Q: What is the target?

A: It is VapC, a bacterial ribonuclease, and the binder is a 93-residue miniprotein. Every structure and binding effect here, however believable, is computed rather than measured.

Q: Here is the target sequence: MKGWLLDTNVISELRKKNCHPAVKAWADRQSPTSFYLSTITMAEIRFGIEKAEDEAFRQELNQWLDQVLRPWFGDRLLGVDEDVILQWRWLVEKGRKQNYTFSQPDLFIAAIAVVHDLCVVTRNVGDFEKSGVPVFNPFLFAQ

And here is the starting binder: RELPPEEVLARSTRAVDDMLALLREALARATDPDHPVVVESRRVVKMLERVQDNLRTRGVPPGVAKYMQYFMELQFGGPLGRHAEEVRAYLAQ

Backbone model:
Amino acid sequence: MKGWLLDTNVISELRKKNCHPAVKAWADRQSPTSFYLSTITMAEIRFGIEKAEDEAFRQELNQWLDQVLRPWFGDRLLGVDEDVILQWRWLVEKGRKQNYTFSQPDLFIAAIAVVHDLCVVTRNVGDFEKSGVPVFNPFLFAQ
Amino acid sequence: RELPPEEVLARSTRAVDDMLALLREALARATDPDHPVVVESRRVVKMLERVQDNLRTRGVPPGVAKYMQYFMELQFGGPLGRHAEEVRAYLAQ
């Protein structure tokens, strides 16, 4: 396993002054360069910011995204290329065979994780279980 | 407690610069390129050079200050701080 692919809830938690103690304890144990972020998650964060009613708050969070988050991740911000799309298509077929419908953003995140040998880090482990990708909930981390 | 943007910039710049200097010394003295400390240090240098460039070119606007402060405290008080200790132990051998 190459590293950890963080979802929206986890990266939002790491932004806070009073980060959830379990998430902080888990993150403190990891290599500084083991965290990855998908462009799917980046887009979800931006969408949430754009829906906020307070313009000053939107600007503040967009600056955080562009001046803290993006420089930190750099090439560990992973996009959707042909290999990821092919993996996504196989996961769609896997869900069809199990008579299970994944949310499409979750399925793209799972596909990125498979292609890049990553574990999905999320509060909502159940959303990923039938995909077969490694998944971990840091909010339940026991020290 | 939230620090003013100028102080966040100064502290973040110093922390990043000091860490880069330490890592570059370790990389310059390394004889085994596959040693775990060397491999991780090379990755951290690449990451911190981007952060350094961002601090130098964009500074820390008031709206970013608290997020930058908290993030830097989290990283240097945790995984980066721990890596720095590992690098110092590596150099002491």
């Amino acid at each position: 396993m190459k590293g950890w692919l963080l979802d929206t809830n986890v990266i939002s938690e790491l932004r806070k002054k009073n980060c959830h103690p379990a998430v902080k304890a888990w993150a403190d144990r990891q290599s500084p360069t083991s965290f990855y972020l998908s462009t799917i998650t980046m887009a979800e964060i931006r969408f949430g910011i754009e829906k906020a009613e307070d313009e000053a708050f939107r600007q503040e969070l967009n600056q955080w995204l562009d001046q803290v988050l993006r420089p930190w991740f750099g090439d560990r911000l992973l996009g959707v290329d042909e290999d990821v799309i092919l993996q996504w298509r196989w996961l769609v077929e896997k869900g069809r065979k199990q008579n299970y419908t994944f949310s499409q953003p979750d399925l793209f995140i799972a596909a990125i994780a498979v292609v890049h040998d990553l574990c999905v880090v999320t509060r909502n482990v159940g959303d990923f279980e039938k995909s077969g990708v490694p998944v971990f909930n840091p909010f339940l981390f026991a020290q | 407690r939230e620090l003013p943007p100028e102080e966040v910039l100064a502290r973040s710049t110093r922390a990043v610069d000091d860490m880069l200097a330490l890592l570059r010394e370790a990389l310059a003295r390394a004889t085994d390129p596959d040693h775990p400390v060397v491999v991780e240090s090379r990755r951290v240098v690449k990451m911190l050079e981007r952060v350094q460039d961002n601090l130098r070119t964009r500074g820390v606007p008031p709206g970013v200050a608290k997020y930058m402060q908290y993030f830097m405290e989290l990283q240097f008080g945790g995984p980066l701080g721990r890596h720095a200790e590992e690098v110092r132990a590596y150099l002491a051998q």

Where do they meet?

A: The binder's second and third helices lie across target helices and loops. The site includes the target's nonpolar P32, V68 and W72, along with polar E60, Q63, Q67 and D75.

Q: The first trial is M47W, in the binder's second helix, where methionine touches target T33 and W72. Is the binder predicted to bind more or less avidly?

A: Far less avidly, it seems, so the mutation is dropped. The tryptophan meets target P32 and W72 and hydrogen-bonds to the W72 backbone, but binder R50 loses its bonds to the backbone of target P71 and W72. The bulky ring probably displaces its neighbours.

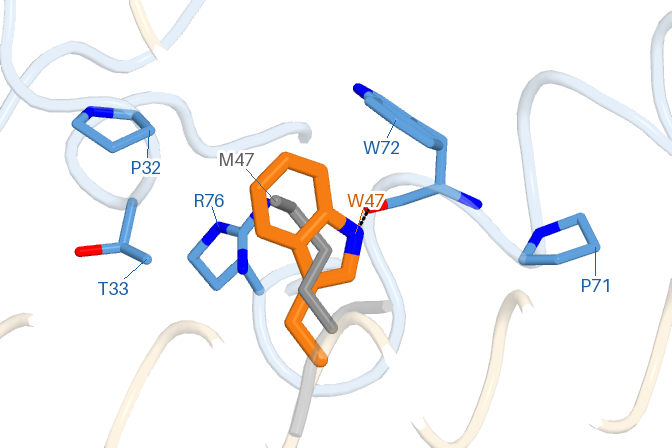
Binder M47W is shown with the old side chain gray, the new one orange, and target P32, T33, P71, W72 and R76 blue. These views use one predicted model apiece and draw its polar contacts as dashes; the text follows the consensus of the predictions, so the two can differ.

Q: Next, M47Y at the same spot comes with P79M, replacing a third-helix proline that rests against target P32. Is that predicted to improve on the start?

A: No, it is a large step backward, and both are discarded. No reliable bound arrangement emerges, so contacts cannot explain the result, and neither mutation can be blamed alone.

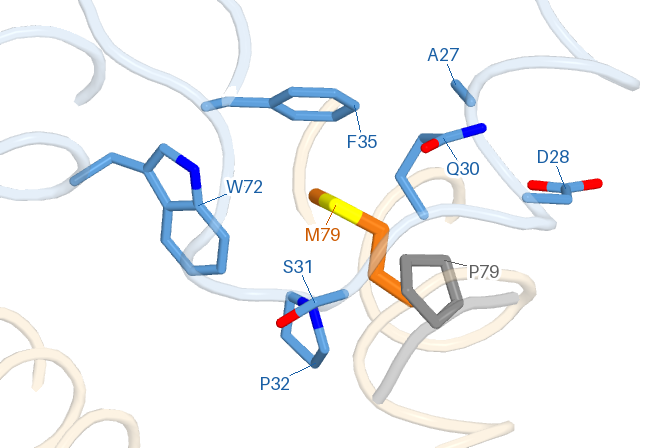
Binder P79M is shown with target D28, P32 and W72.

Q: Binder V51, in the second helix, leans on target W72. Does V51A weaken predicted binding?

A: Yes, it does, so valine stays. Alanine still reaches W72, but its lone methyl group may fill the space there less well.

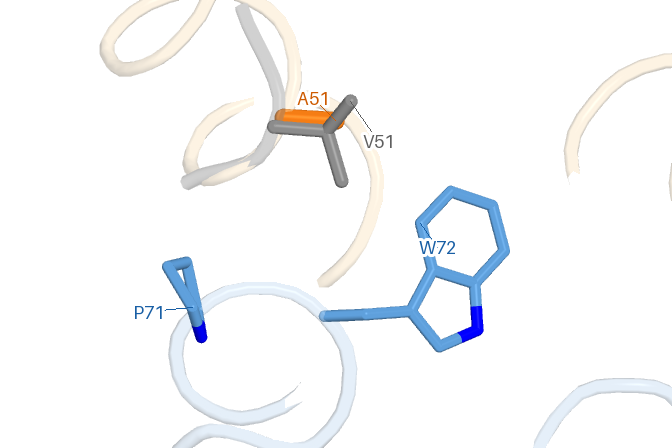
Binder V51A is shown with target P71 and W72.

Q: Binder V64, in the third helix, touches target Q63. Does V64A reduce the computed affinity?

A: No, predicted affinity rises, making this the best design so far. Alanine touches both Q63 and Q67 of the target, and binder N54 gains a hydrogen bond to Q67. A smaller side chain may let the helices settle closer.

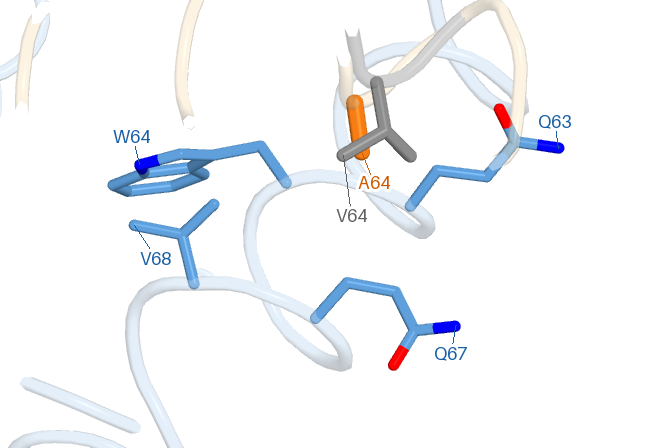
Binder V64A is shown with target Q63, W64, Q67 and V68.

Q: On top of that comes F71W, where a third-helix phenylalanine contacts target V68 and W72. Is modelled binding weaker or stronger?

A: Stronger in the prediction, and the mutation is kept. Tryptophan holds those contacts and adds target I11 and F73. Fuller coverage of this hydrophobic patch may help, though the added contacts need not be the cause.

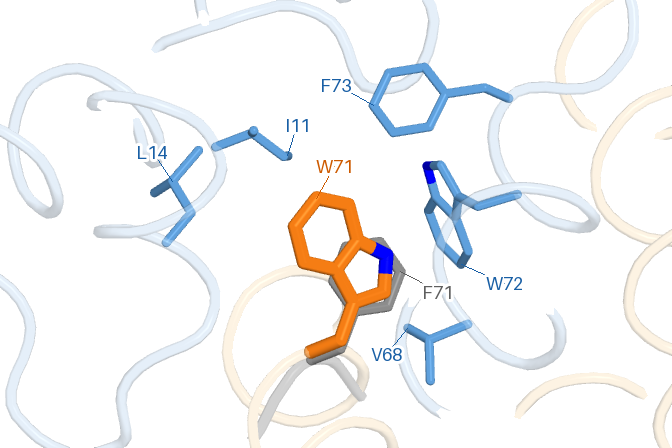
Binder F71W is shown with target I11, V68, W72 and F73.

Q: Now P61L and L74R come together. The binder's loop proline touches target Q63 and Q67, while its third-helix leucine lies by target L14. Tell me plainly whether the pair helps or harms predicted binding.

A: It helps, and both carry forward. L61 keeps the proline's contacts and hydrogen-bonds through its backbone to target Q67, as binder G59 now does. R74 bonds to the backbone of target L14 and K16. Leucine has a backbone NH that proline lacks, and arginine suits exposed carbonyls, so either could contribute.

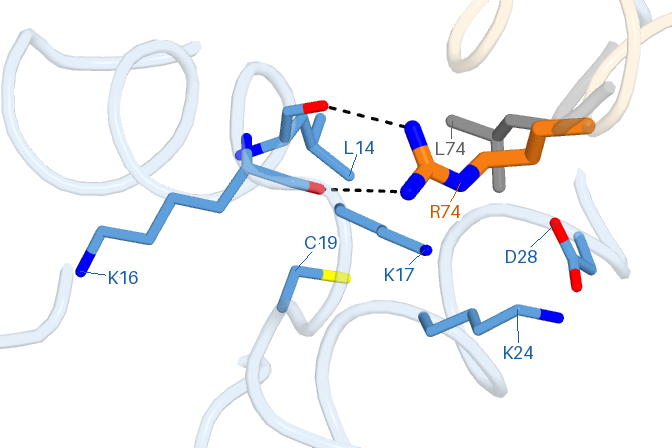
Binder L74R is shown with target L14, K16 and K17.

Q: L61S replaces that new loop leucine beside target Q63 and Q67. Is the binder expected to bind more or less avidly?

A: Apparently neither; predicted binding looks unchanged, and leucine stays. Serine keeps the backbone bond to Q67 and adds one from its side chain, while binder N54 and G59 lose theirs. These changes may offset each other.

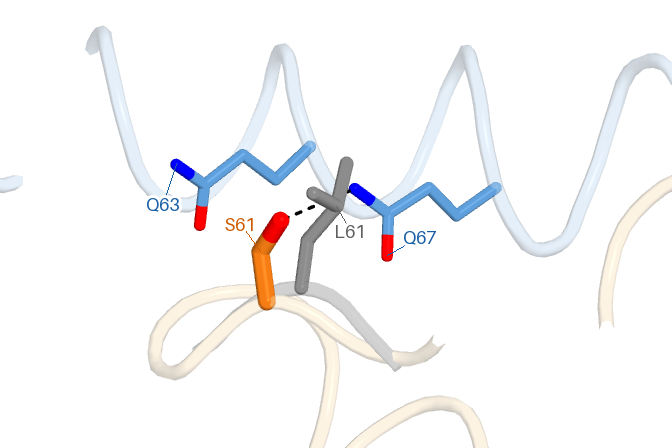
Binder L61S is shown with target Q63 and Q67.

Q: Binder R82, in the third helix, bonds to the backbone of target D28 and touches R29. Is R82K predicted to improve on the best design so far?

A: No, they are roughly equal, so arginine remains. Lysine makes no lasting contact with the target, suggesting that those interactions add little.

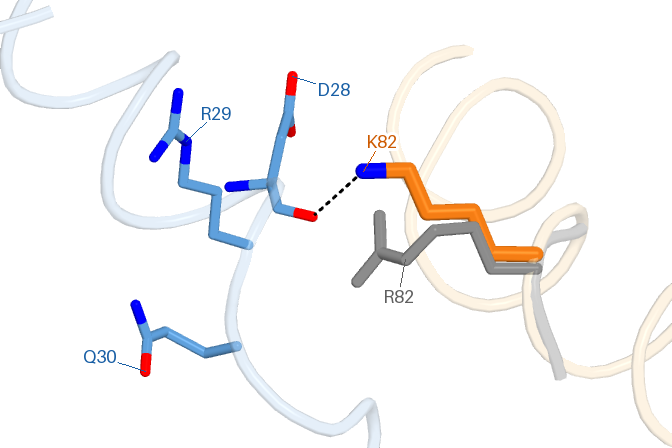
Binder R82K is shown with target D28, R29 and Q30.

Q: Binder M47 now rests against just target W72. Does M47L weaken modelled binding?

A: No, it looks unaffected, and methionine is retained. Leucine also contacts W72. A medium-sized nonpolar side chain seems to fit where tryptophan does not.

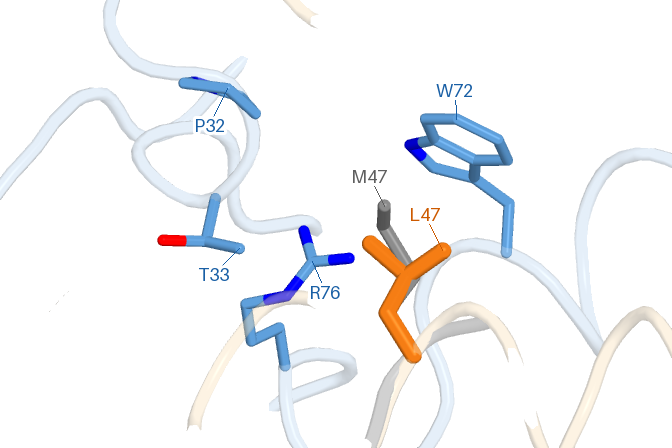
Binder M47L is shown with target P32, T33 and W72.

Q: Binder K46, in the second helix, forms a salt bridge with target D75. Does K46P reduce predicted affinity?

A: No, it seems steady, though the mutation is not adopted. The salt bridge disappears, and proline finds no stable partner. The charge pair may be worth little, but the contacts do not explain why a helix-disrupting residue is tolerated.

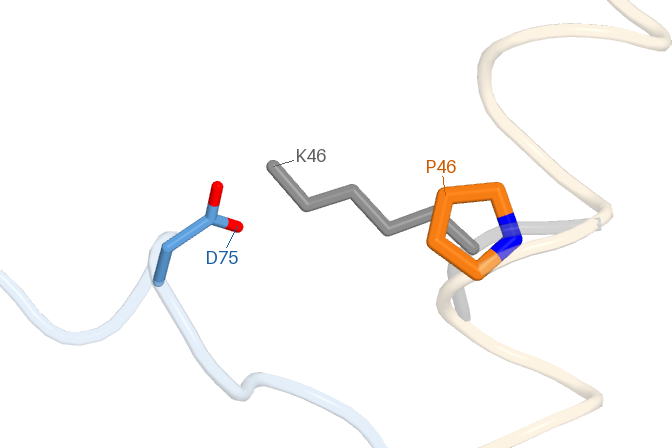
Binder K46P is shown with target D75.

Q: In the same helix, binder V44 touches target P32. Weaker or stronger in the prediction: the binder with V44L?

A: Neither, so valine stays. Leucine meets target T33 instead, while binder M47 picks up P32, which looks like an even exchange.

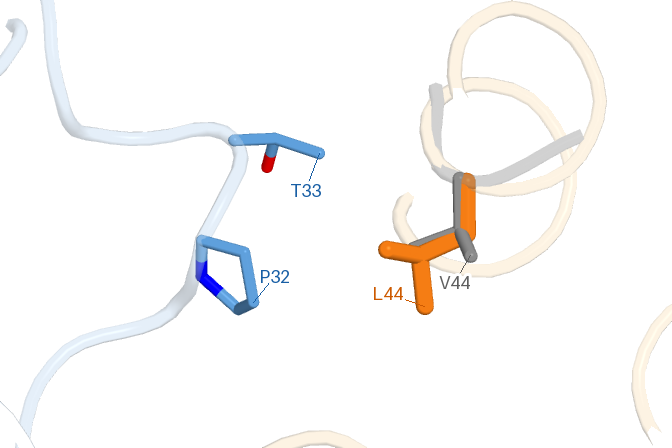
Binder V44L is shown with target P32 and T33.

Q: Binder V51 now sits against target P71 and W72. Does V51I help or harm computed binding?

A: Neither, really, and it is set aside. Isoleucine keeps P71 but loses W72. Given the alanine result, sufficient nonpolar bulk may matter more here than touching W72 itself.

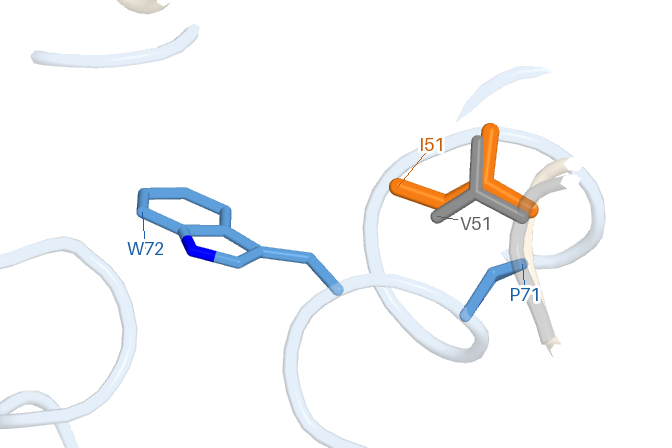
Binder V51I is shown with target P71 and W72.

Q: Binder E40, in the second helix, hydrogen-bonds to target S31 and T33. After E40I, is predicted binding more or less avid?

A: It looks unchanged, and glutamate remains. Isoleucine only grazes target S31 and P32. Water may compensate for the lost hydrogen bonds.

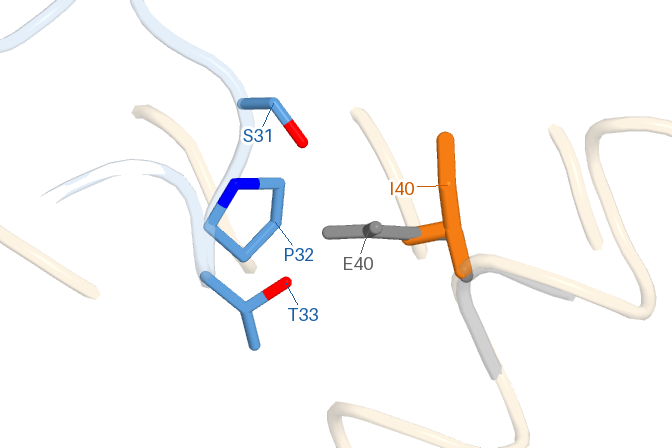
Binder E40I is shown with target S31, P32 and T33.

Q: Binder K66, in the third helix, makes a salt bridge with target E60. Is K66R a predicted improvement?

A: No, it is about level, so lysine stays. Arginine forms the same bridge, and either positive side chain appears to serve.

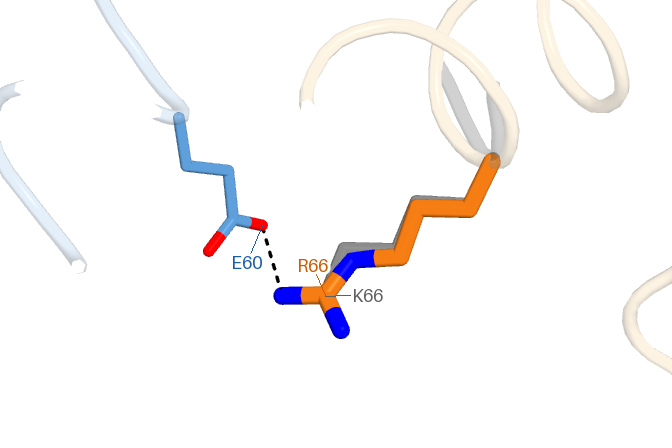
Binder K66R is shown with target E60.

Q: Binder W71 currently contacts target I11, V68 and W72. Does W71M weaken predicted binding?

A: No, it appears unaffected, though tryptophan is kept. Methionine holds V68 and W72 without I11, so reaching I11 seems unnecessary. Its flexible chain may adapt to the patch, but contacts alone do not explain why phenylalanine trails tryptophan while methionine keeps pace.

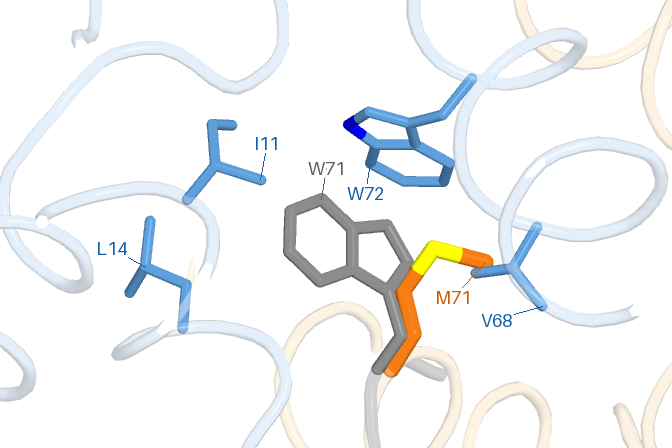
Binder W71M is shown with target I11, L14, V68 and W72.

Q: Binder R58, in the second helix, only brushes target D66 and Q67. Does R58K reduce the expected affinity?

A: No, it seems to hold steady, and arginine stays. Lysine just skims Q67, and binder N54 loses its hydrogen bond there. Position 58 probably contributes little.

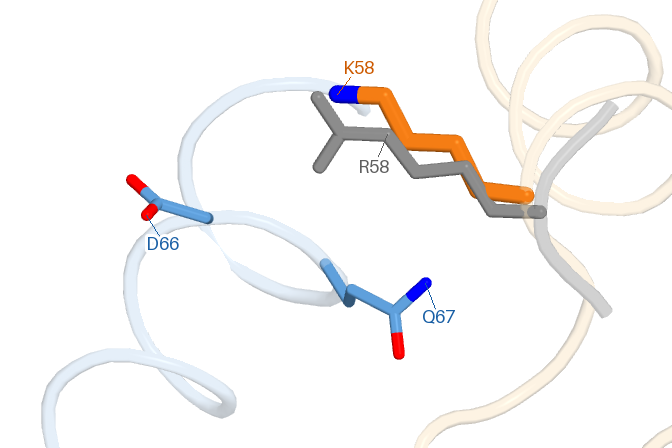
Binder R58K is shown with target D66 and Q67.

Q: Which design is best overall?

A: The one carrying P61L, V64A, F71W and L74R. It is predicted to bind far better than the start, with a confidently modelled interface. Its sequence is: RELPPEEVLARSTRAVDDMLALLREALARATDPDHPVVVESRRVVKMLERVQDNLRTRGVLPGAAKYMQYWMERQFGGPLGRHAEEVRAYLAQ

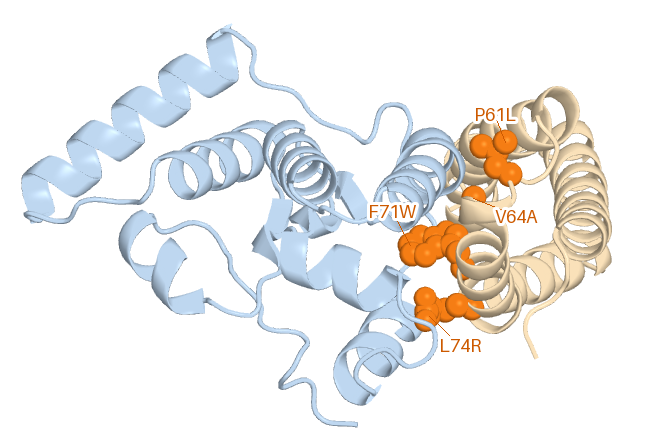
The final complex shows the target in pale blue and the binder in pale orange, with side chains that differ from the start as orange spheres.

Q: So what does this target want from a binder?

A: The predictions favor a nonpolar centre over target V68, P71 and W72. On the binder, that means methionine or leucine at 47, valine or isoleucine at 51, and tryptophan or methionine at 71, with a small alanine at 64 against target Q63 and Q67. They also favor a loop backbone at 61 that can bond to Q67, together with arginine at 74 reaching the target's backbone, though that gain is seen only for the pair. Binder R50 and Y67 make extensive contacts, but no trial tests them.

The substitutions tried at binder positions 40, 44, 46, 58, 66 and 82 make little predicted difference, even when a salt bridge or hydrogen bond is lost. What the predictions advise against is tryptophan at 47, the combination of M47Y and P79M, and shrinking 51 to alanine.